Minibinder swaps against a Rhodopseudomonas diguanylate cyclase

A helical tyrosine was the landmark of this site on a diguanylate cyclase from Rhodopseudomonas sp. Beside it lay a largely hydrophobic patch of strands, bordered by charged residues. All structures and binding effects described here were inferred by computation, and none was observed experimentally.

Target sequence: MARSRRNGTPVALVAFDLDHFKAINDTGGHATGDRVLQVFAEVCGRILRPGDLIGRIGGEKFAAIMPGSGIEAGYALAERVRKAVAEAGAIVDGSPVNCTVSGGVVASSAPDDDIYALLRQADIGLYRAKSLGRDRIECFGTTNQSHAA

Starting binder, 63 residues: SEDDEEDEEQFGFFVLAVRFLIQQYRNGKISKETAKARIRKLSKNNPKFPDAEEMFDRFLDKQ

Computed backbone of the complex, before any changes:
Amino acid sequence: MARSRRNGTPVALVAFDLDHFKAINDTGGHATGDRVLQVFAEVCGRILRPGDLIGRIGGEKFAAIMPGSGIEAGYALAERVRKAVAEAGAIVDGSPVNCTVSGGVVASSAPDDDIYALLRQADIGLYRAKSLGRDRIECFGTTNQSHAA
Amino acid sequence: SEDDEEDEEQFGFFVLAVRFLIQQYRNGKISKETAKARIRKLSKNNPKFPDAEEMFDRFLDKQ
Repeated sequence: MARSRRNGTPVALVAFDLDHFKAINDTGGHATGDRVLQVFAEVCGRILRPGDLIGRIGGEKFAAIMPGSGIEAGYALAERVRKAVAEAGAIVDGSPVNCTVSGGVVASSAPDDDIYALLRQADIGLYRAKSLGRDRIECFGTTNQSHAA
Repeated sequence: SEDDEEDEEQFGFFVLAVRFLIQQYRNGKISKETAKARIRKLSKNNPKFPDAEEMFDRFLDKQ
């Protein structure tokens, strides 16, 4: 049976990067940075569904895979994570840390064999999120369009 | 060094990709044959990391 891009289950992938993580470590020490990483993981545990996957892929970089989600659902879920991180990370261990996260989202309706291509595409959205001021989620391939808050 | 940091990031995502394929198989979204074909591609594209097909086979042997 030929395996092509015919109608299959969609999958979304989000690349997250904690904003200004080096500055958080420089100001509050590595203990504060570790607590910020824990806050992010706790937020994801509350918001991601049991079938979603998340993994740490760098010092302050994470990737989430959301089976069954298209681009709109992936964006909506990433935006919920962003908002919850901003809330939970405002005060960390009694100190105003004001931690936020930026993210890039991609989706494929017929997941192919190259999941690394999806990560590269999500990274493009992530770079755009950072260049537009951080604390935002950007979809791969979008132009400079506004997303209603 | 910067090469070591890049390797750690690539390995983190490699592990996540393996977890994703295992889950897709467990949930009946892809066949065993499809899962193994995609796993072989992961290993081919990442020869410096553990054999992903071996990781998948070890998962299948667990209860």

The binder's first helix lay across the patch, with its Phe13, Leu16 and Phe20 facing the target. Each mutant was made from, and compared with, the best design to that point, called the working design.

Mutant 1. With p.Glu9Trp, the binder was predicted to grip the target about as well as before. Glu9, on the first helix, had rested against the target's Ile57 and Gly58, whereas tryptophan met Ile57 and Lys61. The extra bulk brought no evident benefit and was not kept.

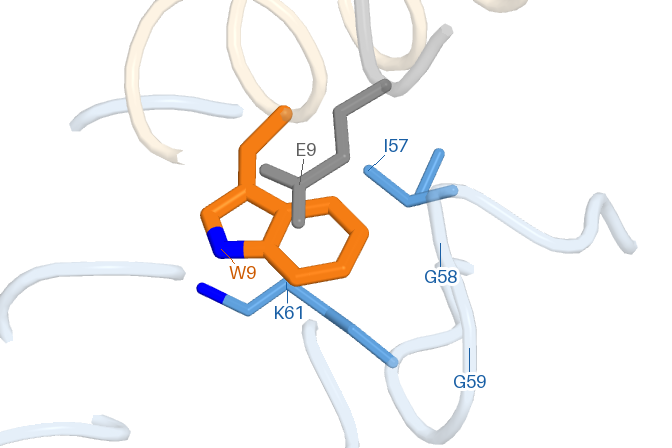
The p.Glu9Trp swap near target Ile57 and Lys61, with the old side chain gray, the new one orange and target residues blue. Throughout, dashed lines are the polar contacts of just the one model drawn; the text follows the consensus of the predictions, so the two can differ.

Mutant 2. When p.Phe14Leu was introduced, modelled binding was essentially unchanged. The binder's Phe14 had only grazed target Tyr116, and leucine made no lasting contact, so there was probably little to lose.

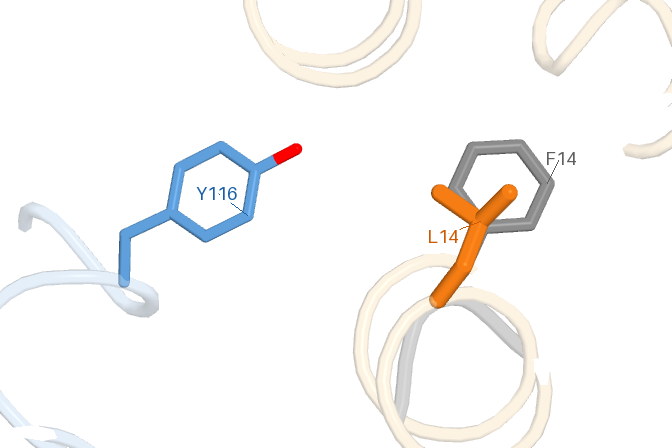
The p.Phe14Leu swap and target Tyr116.

Mutant 3. For p.Phe13Trp, p.Leu16Tyr and p.Arg19Phe together, the computed verdict was strongly unfavorable. The binder's Phe13 and Leu16 had covered the hydrophobic patch, and its Arg19 had hydrogen-bonded to the backbone of target Ile54. The mutant could not be placed reliably. Crowding was plausible, but no single swap could be blamed.

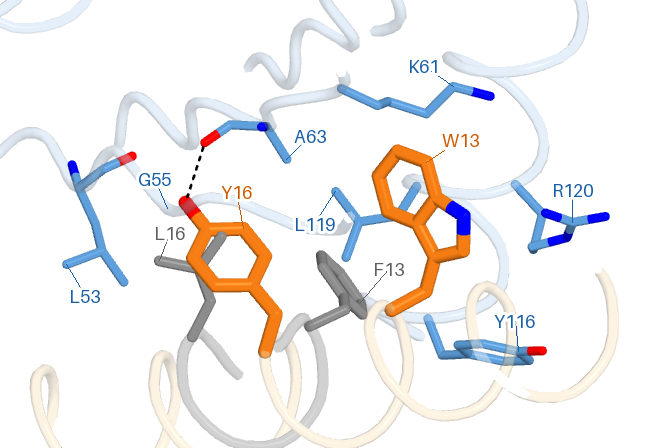
The p.Phe13Trp and p.Leu16Tyr swaps among target Leu53, Ala63, Tyr116 and Leu119.

Mutant 4. With p.Phe20Tyr, the predicted grip stayed about the same. Both rings sat against the target's Val11, Leu53, Ile65, Pro67 and Ile115, and the added hydroxyl found no hydrogen-bond partner there.

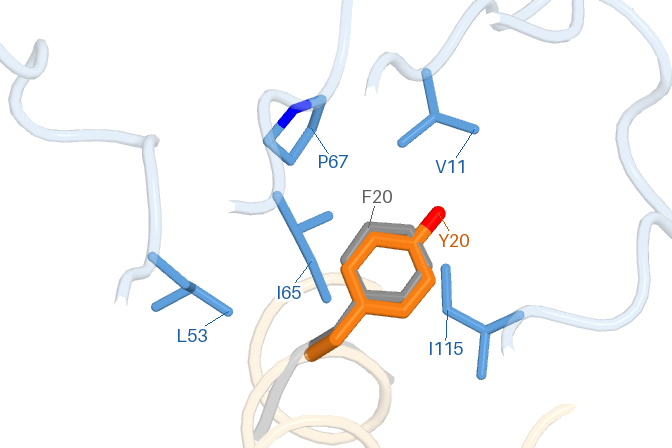
The p.Phe20Tyr swap among target Val11, Leu53, Ile65, Pro67 and Ile115.

Mutant 5. Introducing p.Leu42Val left computed binding essentially unchanged. From the binder's second helix, valine leaned on target Tyr116 as leucine had, suggesting that a shorter side chain sufficed.

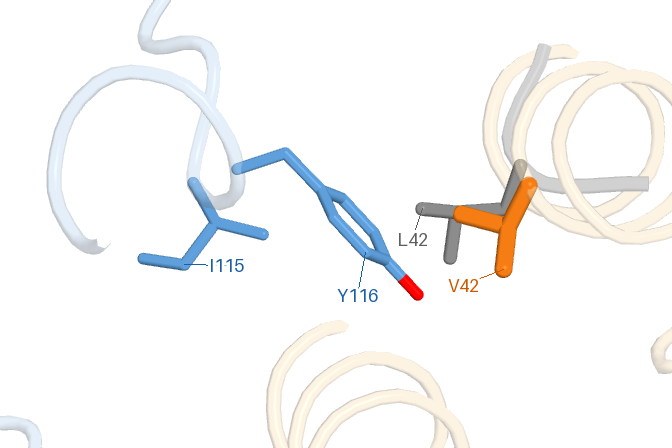
The p.Leu42Val swap beside target Ile115 and Tyr116.

Mutant 6. For p.Phe13Tyr, the predicted effect on binding was favorable. The ring gave up the target's Leu13 and Ile115 but stayed against Ile57, Ala63, Tyr116 and Leu119, and it gained a hydrogen bond to Asp123. Tyrosine probably suited a hydrophobic hollow with an acidic rim. This became the working design.

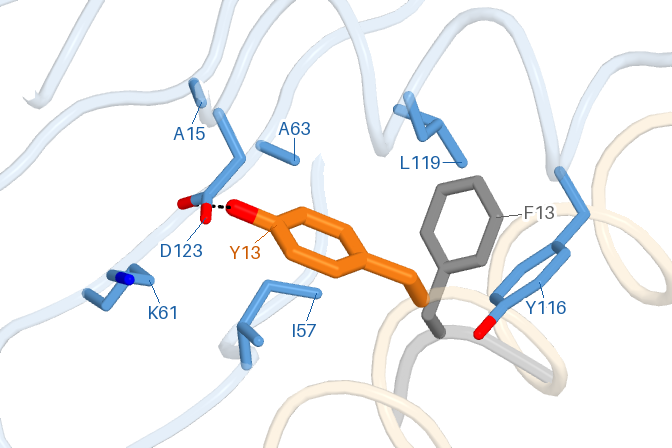
The p.Phe13Tyr swap with target Ile57, Ala63, Tyr116, Leu119 and Asp123.

Mutant 7. With p.Arg19Tyr, p.Phe20Leu and p.Phe49Leu, the binder was expected to grip far worse. Tyr19 bonded to the backbone of target Gly51 in place of Ile54, Leu20 lost the target's Ile65 and Pro67, and Leu49, in a binder loop, left target Tyr116. The whole binder shifted, and the individual contributions could not be separated.

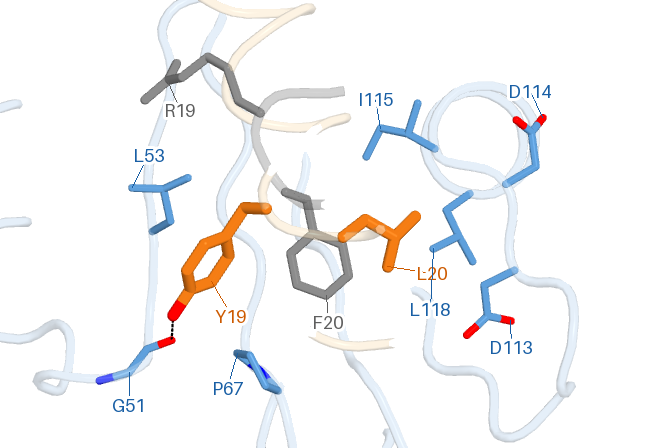
The p.Phe20Leu and p.Arg19Tyr swaps near target Gly51, Leu53, Pro67 and Ile115.

Mutant 8. When p.Phe20Leu was introduced alone, predicted binding weakened. Leucine kept the target's Ile65 and Ile115 and picked up Leu53, but no longer reached Pro67. It probably filled this broad hydrophobic surface less well than a six-membered aromatic ring.

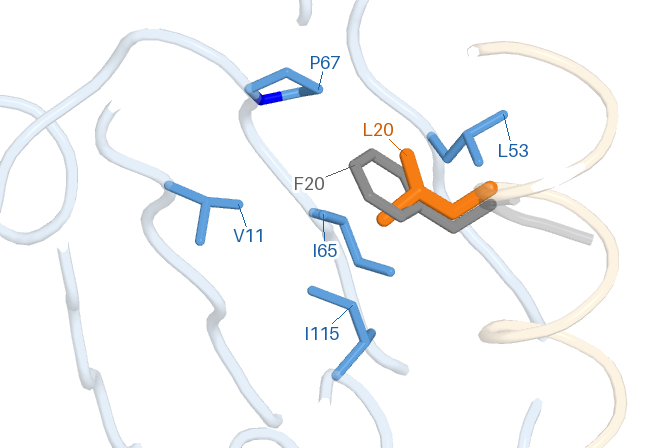
The p.Phe20Leu swap among target Leu53, Ile65, Pro67 and Ile115.

Mutant 9. The computed verdict on p.Ala17Arg was neutral. Alanine had nestled against the target's Ile115 and Tyr116, while arginine lay along Tyr116 and Leu119 and formed a salt bridge with Asp114. The binder's Tyr13 meanwhile moved its hydrogen bond from target Asp123 to Lys61, so gains and losses may have cancelled.

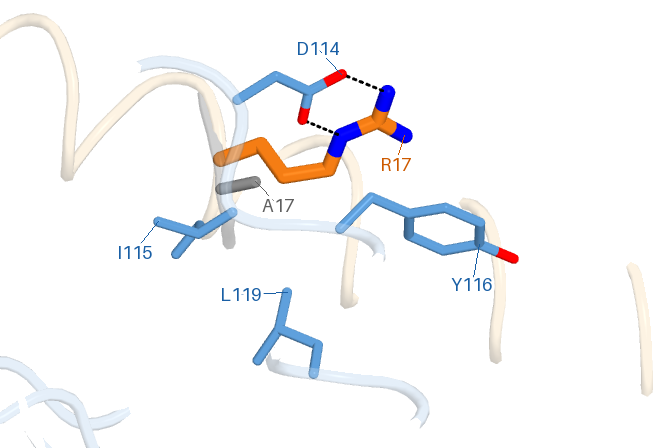
The p.Ala17Arg swap with target Asp114, Ile115, Tyr116 and Leu119.

Mutant 10. With p.Glu9Phe, p.Tyr13Trp and p.Arg38Lys, the modelled grip was much worse. Phe9 touched more of the target but forfeited the salt bridge that Glu9 made with its Lys61 in the working design. Trp13 lost the target's Asp123 and Tyr116, while position 38 remained marginal. The lost polar pairings may have outweighed the added packing.

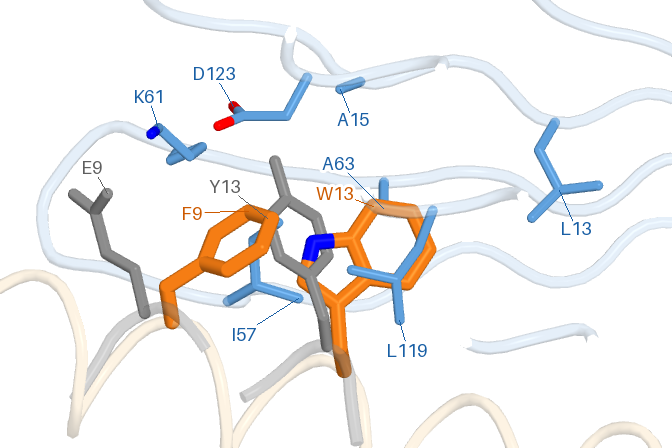
The p.Tyr13Trp and p.Glu9Phe swaps near target Ile57, Lys61, Leu119 and Asp123.

Mutant 11. Introducing p.Arg19Gln, p.Phe20His and p.Asn46Asp weakened computed binding. Gln19 lacked the bond to the target's Ile54 backbone, the smaller, more polar His20 missed target Pro67, and Asp46 in the binder loop drew away from target Tyr116. Any of these losses could have mattered.

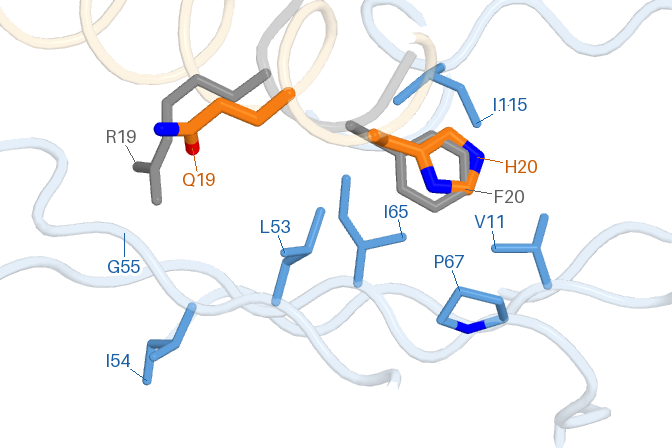
The p.Phe20His and p.Arg19Gln swaps near target Leu53, Ile54, Ile65 and Pro67.

Mutant 12. For p.Asp4Glu, p.Leu21Tyr and p.Leu42Ala, the predicted verdict was favorable. Position 4 stayed clear of the target. Leu21 had also made no stable contact, but Tyr21 packed against target Ile115 and hydrogen-bonded to the backbones of Asp113 and Ile115. Ala42 settled against target Tyr116, which leucine had by then only brushed. The new bonds offered a likely explanation, although no swap was tested alone. All three entered the working design.

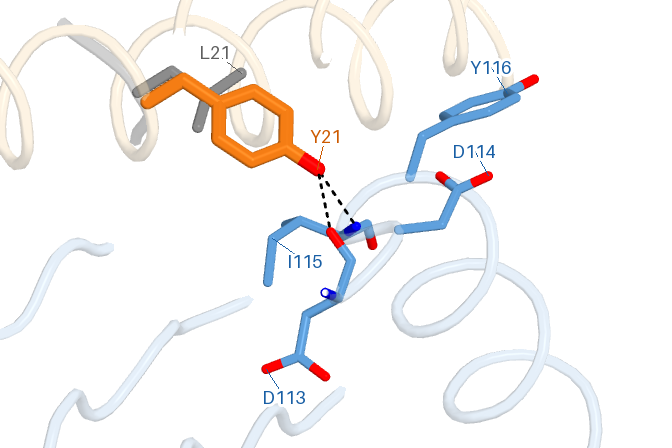
The p.Leu21Tyr swap beside target Asp113, Asp114, Ile115 and Tyr116.

Mutant 13. With p.Tyr13Asp, the binder was predicted to grip worse. Aspartate still touched the target's Ile57, Tyr116 and Leu119 but lost Ala63 and Asp123. A short, negative side chain was presumably a poor fit for a hydrophobic hollow beside another acid.

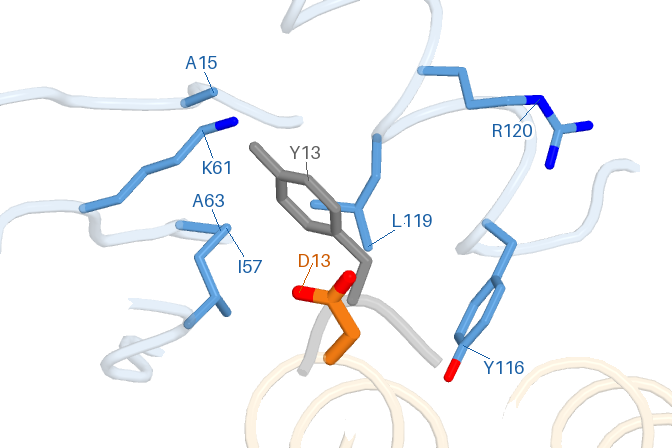
The p.Tyr13Asp swap among target Ile57, Ala63, Tyr116 and Leu119.

Mutant 14. When p.Gln23Arg was introduced, modelled binding was essentially unchanged. The binder's Gln23 had bonded to the backbone of target Gly51 and rested on Leu53. Arginine left Leu53 and bonded to the backbones of Pro50, Gly51 and Asp52, perhaps gaining little because water competes for such loop groups. The swap was not kept.

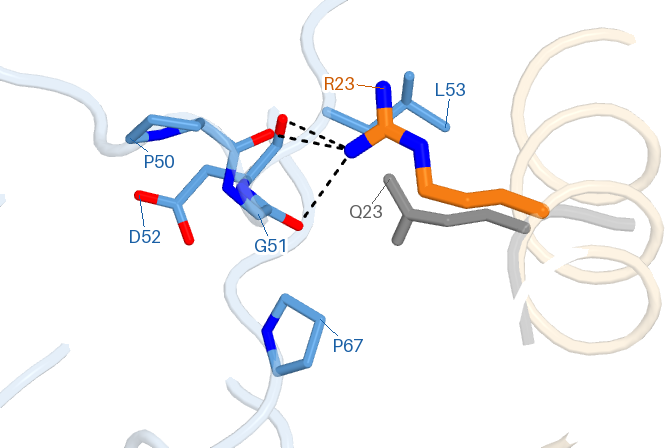
The p.Gln23Arg swap with target Pro50, Gly51, Asp52 and Leu53.

Mutant 15. The computed verdict on p.Arg19Gln, p.Gln23Arg and p.Phe49Ile was unfavorable. Arg23 again bonded to the target loop, but Gln19 lost the bond to target Ile54, and Ile49 lost a faint contact with target Tyr116. Since p.Gln23Arg alone had been neutral, the other swaps were the likelier causes.

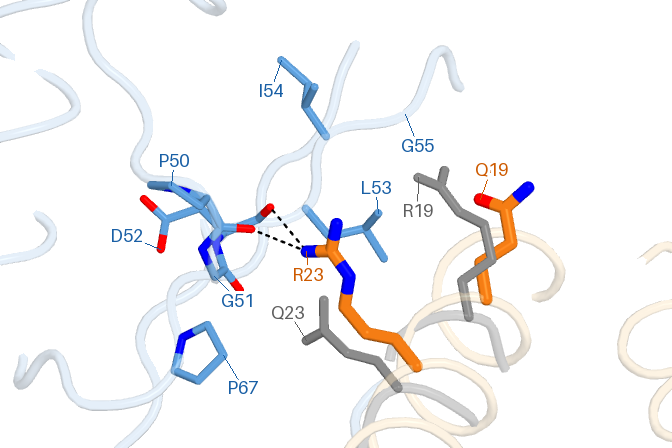
The p.Gln23Arg and p.Arg19Gln swaps near target Pro50, Gly51, Asp52 and Ile54.

Mutant 16. With p.Glu8Phe, p.Gln10Trp and p.Tyr13Trp, the predicted grip was worse. Phe8 gained packing on the target's Ile57 and Gly58, and Trp10 left target Arg120 to bond with Tyr116. Trp13 touched more residues than tyrosine had but made no hydrogen bond to target Asp123. That loss may have contributed, though the contacts did not settle the cause.

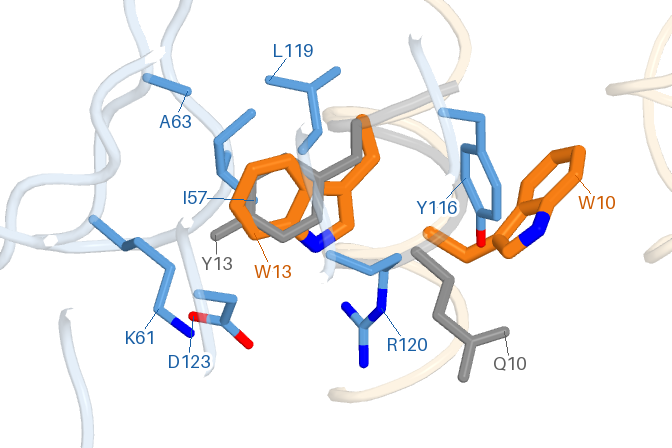
The p.Tyr13Trp and p.Gln10Trp swaps near target Tyr116, Arg120 and Asp123.

The best design overall was mutant 12, carrying p.Asp4Glu, p.Phe13Tyr, p.Leu21Tyr and p.Leu42Ala. It was predicted to bind better than the starting binder, with a confidently modelled interface.

Final sequence: SEDEEEDEEQFGYFVLAVRFYIQQYRNGKISKETAKARIRKASKNNPKFPDAEEMFDRFLDKQ

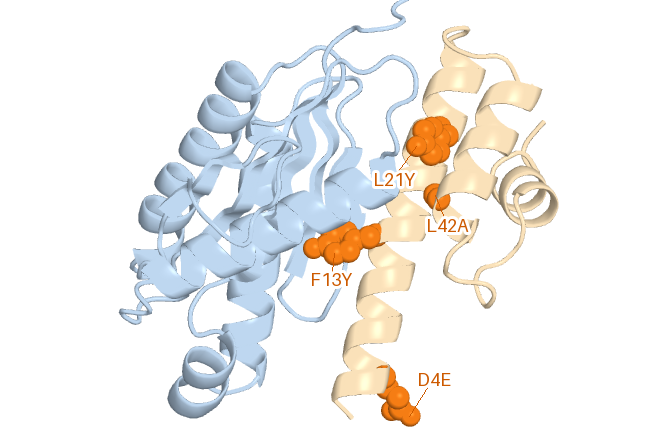
The final complex, with the target pale blue, the binder pale orange and side chains differing from the start as orange spheres.

The predictions favored a helix carrying two aromatic anchors. Binder position 13 did best as tyrosine, combining packing with a hydrogen bond to target Asp123. Position 20 needed phenylalanine or tyrosine for the surface around target Ile65, Pro67 and Ile115, while the binder's Leu16 covered the patch between the anchors. At the edges, the best model paired binder Arg19 and Tyr21 with target backbone and binder Glu9 with target Lys61, and placed the small Ala42 against target Tyr116.

The predictions argued against aspartate at binder position 13 and leucine at 20. Tryptophan at 13, histidine at 20 and replacements of Arg19 also fared poorly, though only in combination with other swaps. Added bulk or arginine contacts at positions 9, 17 and 23 brought no computed advantage.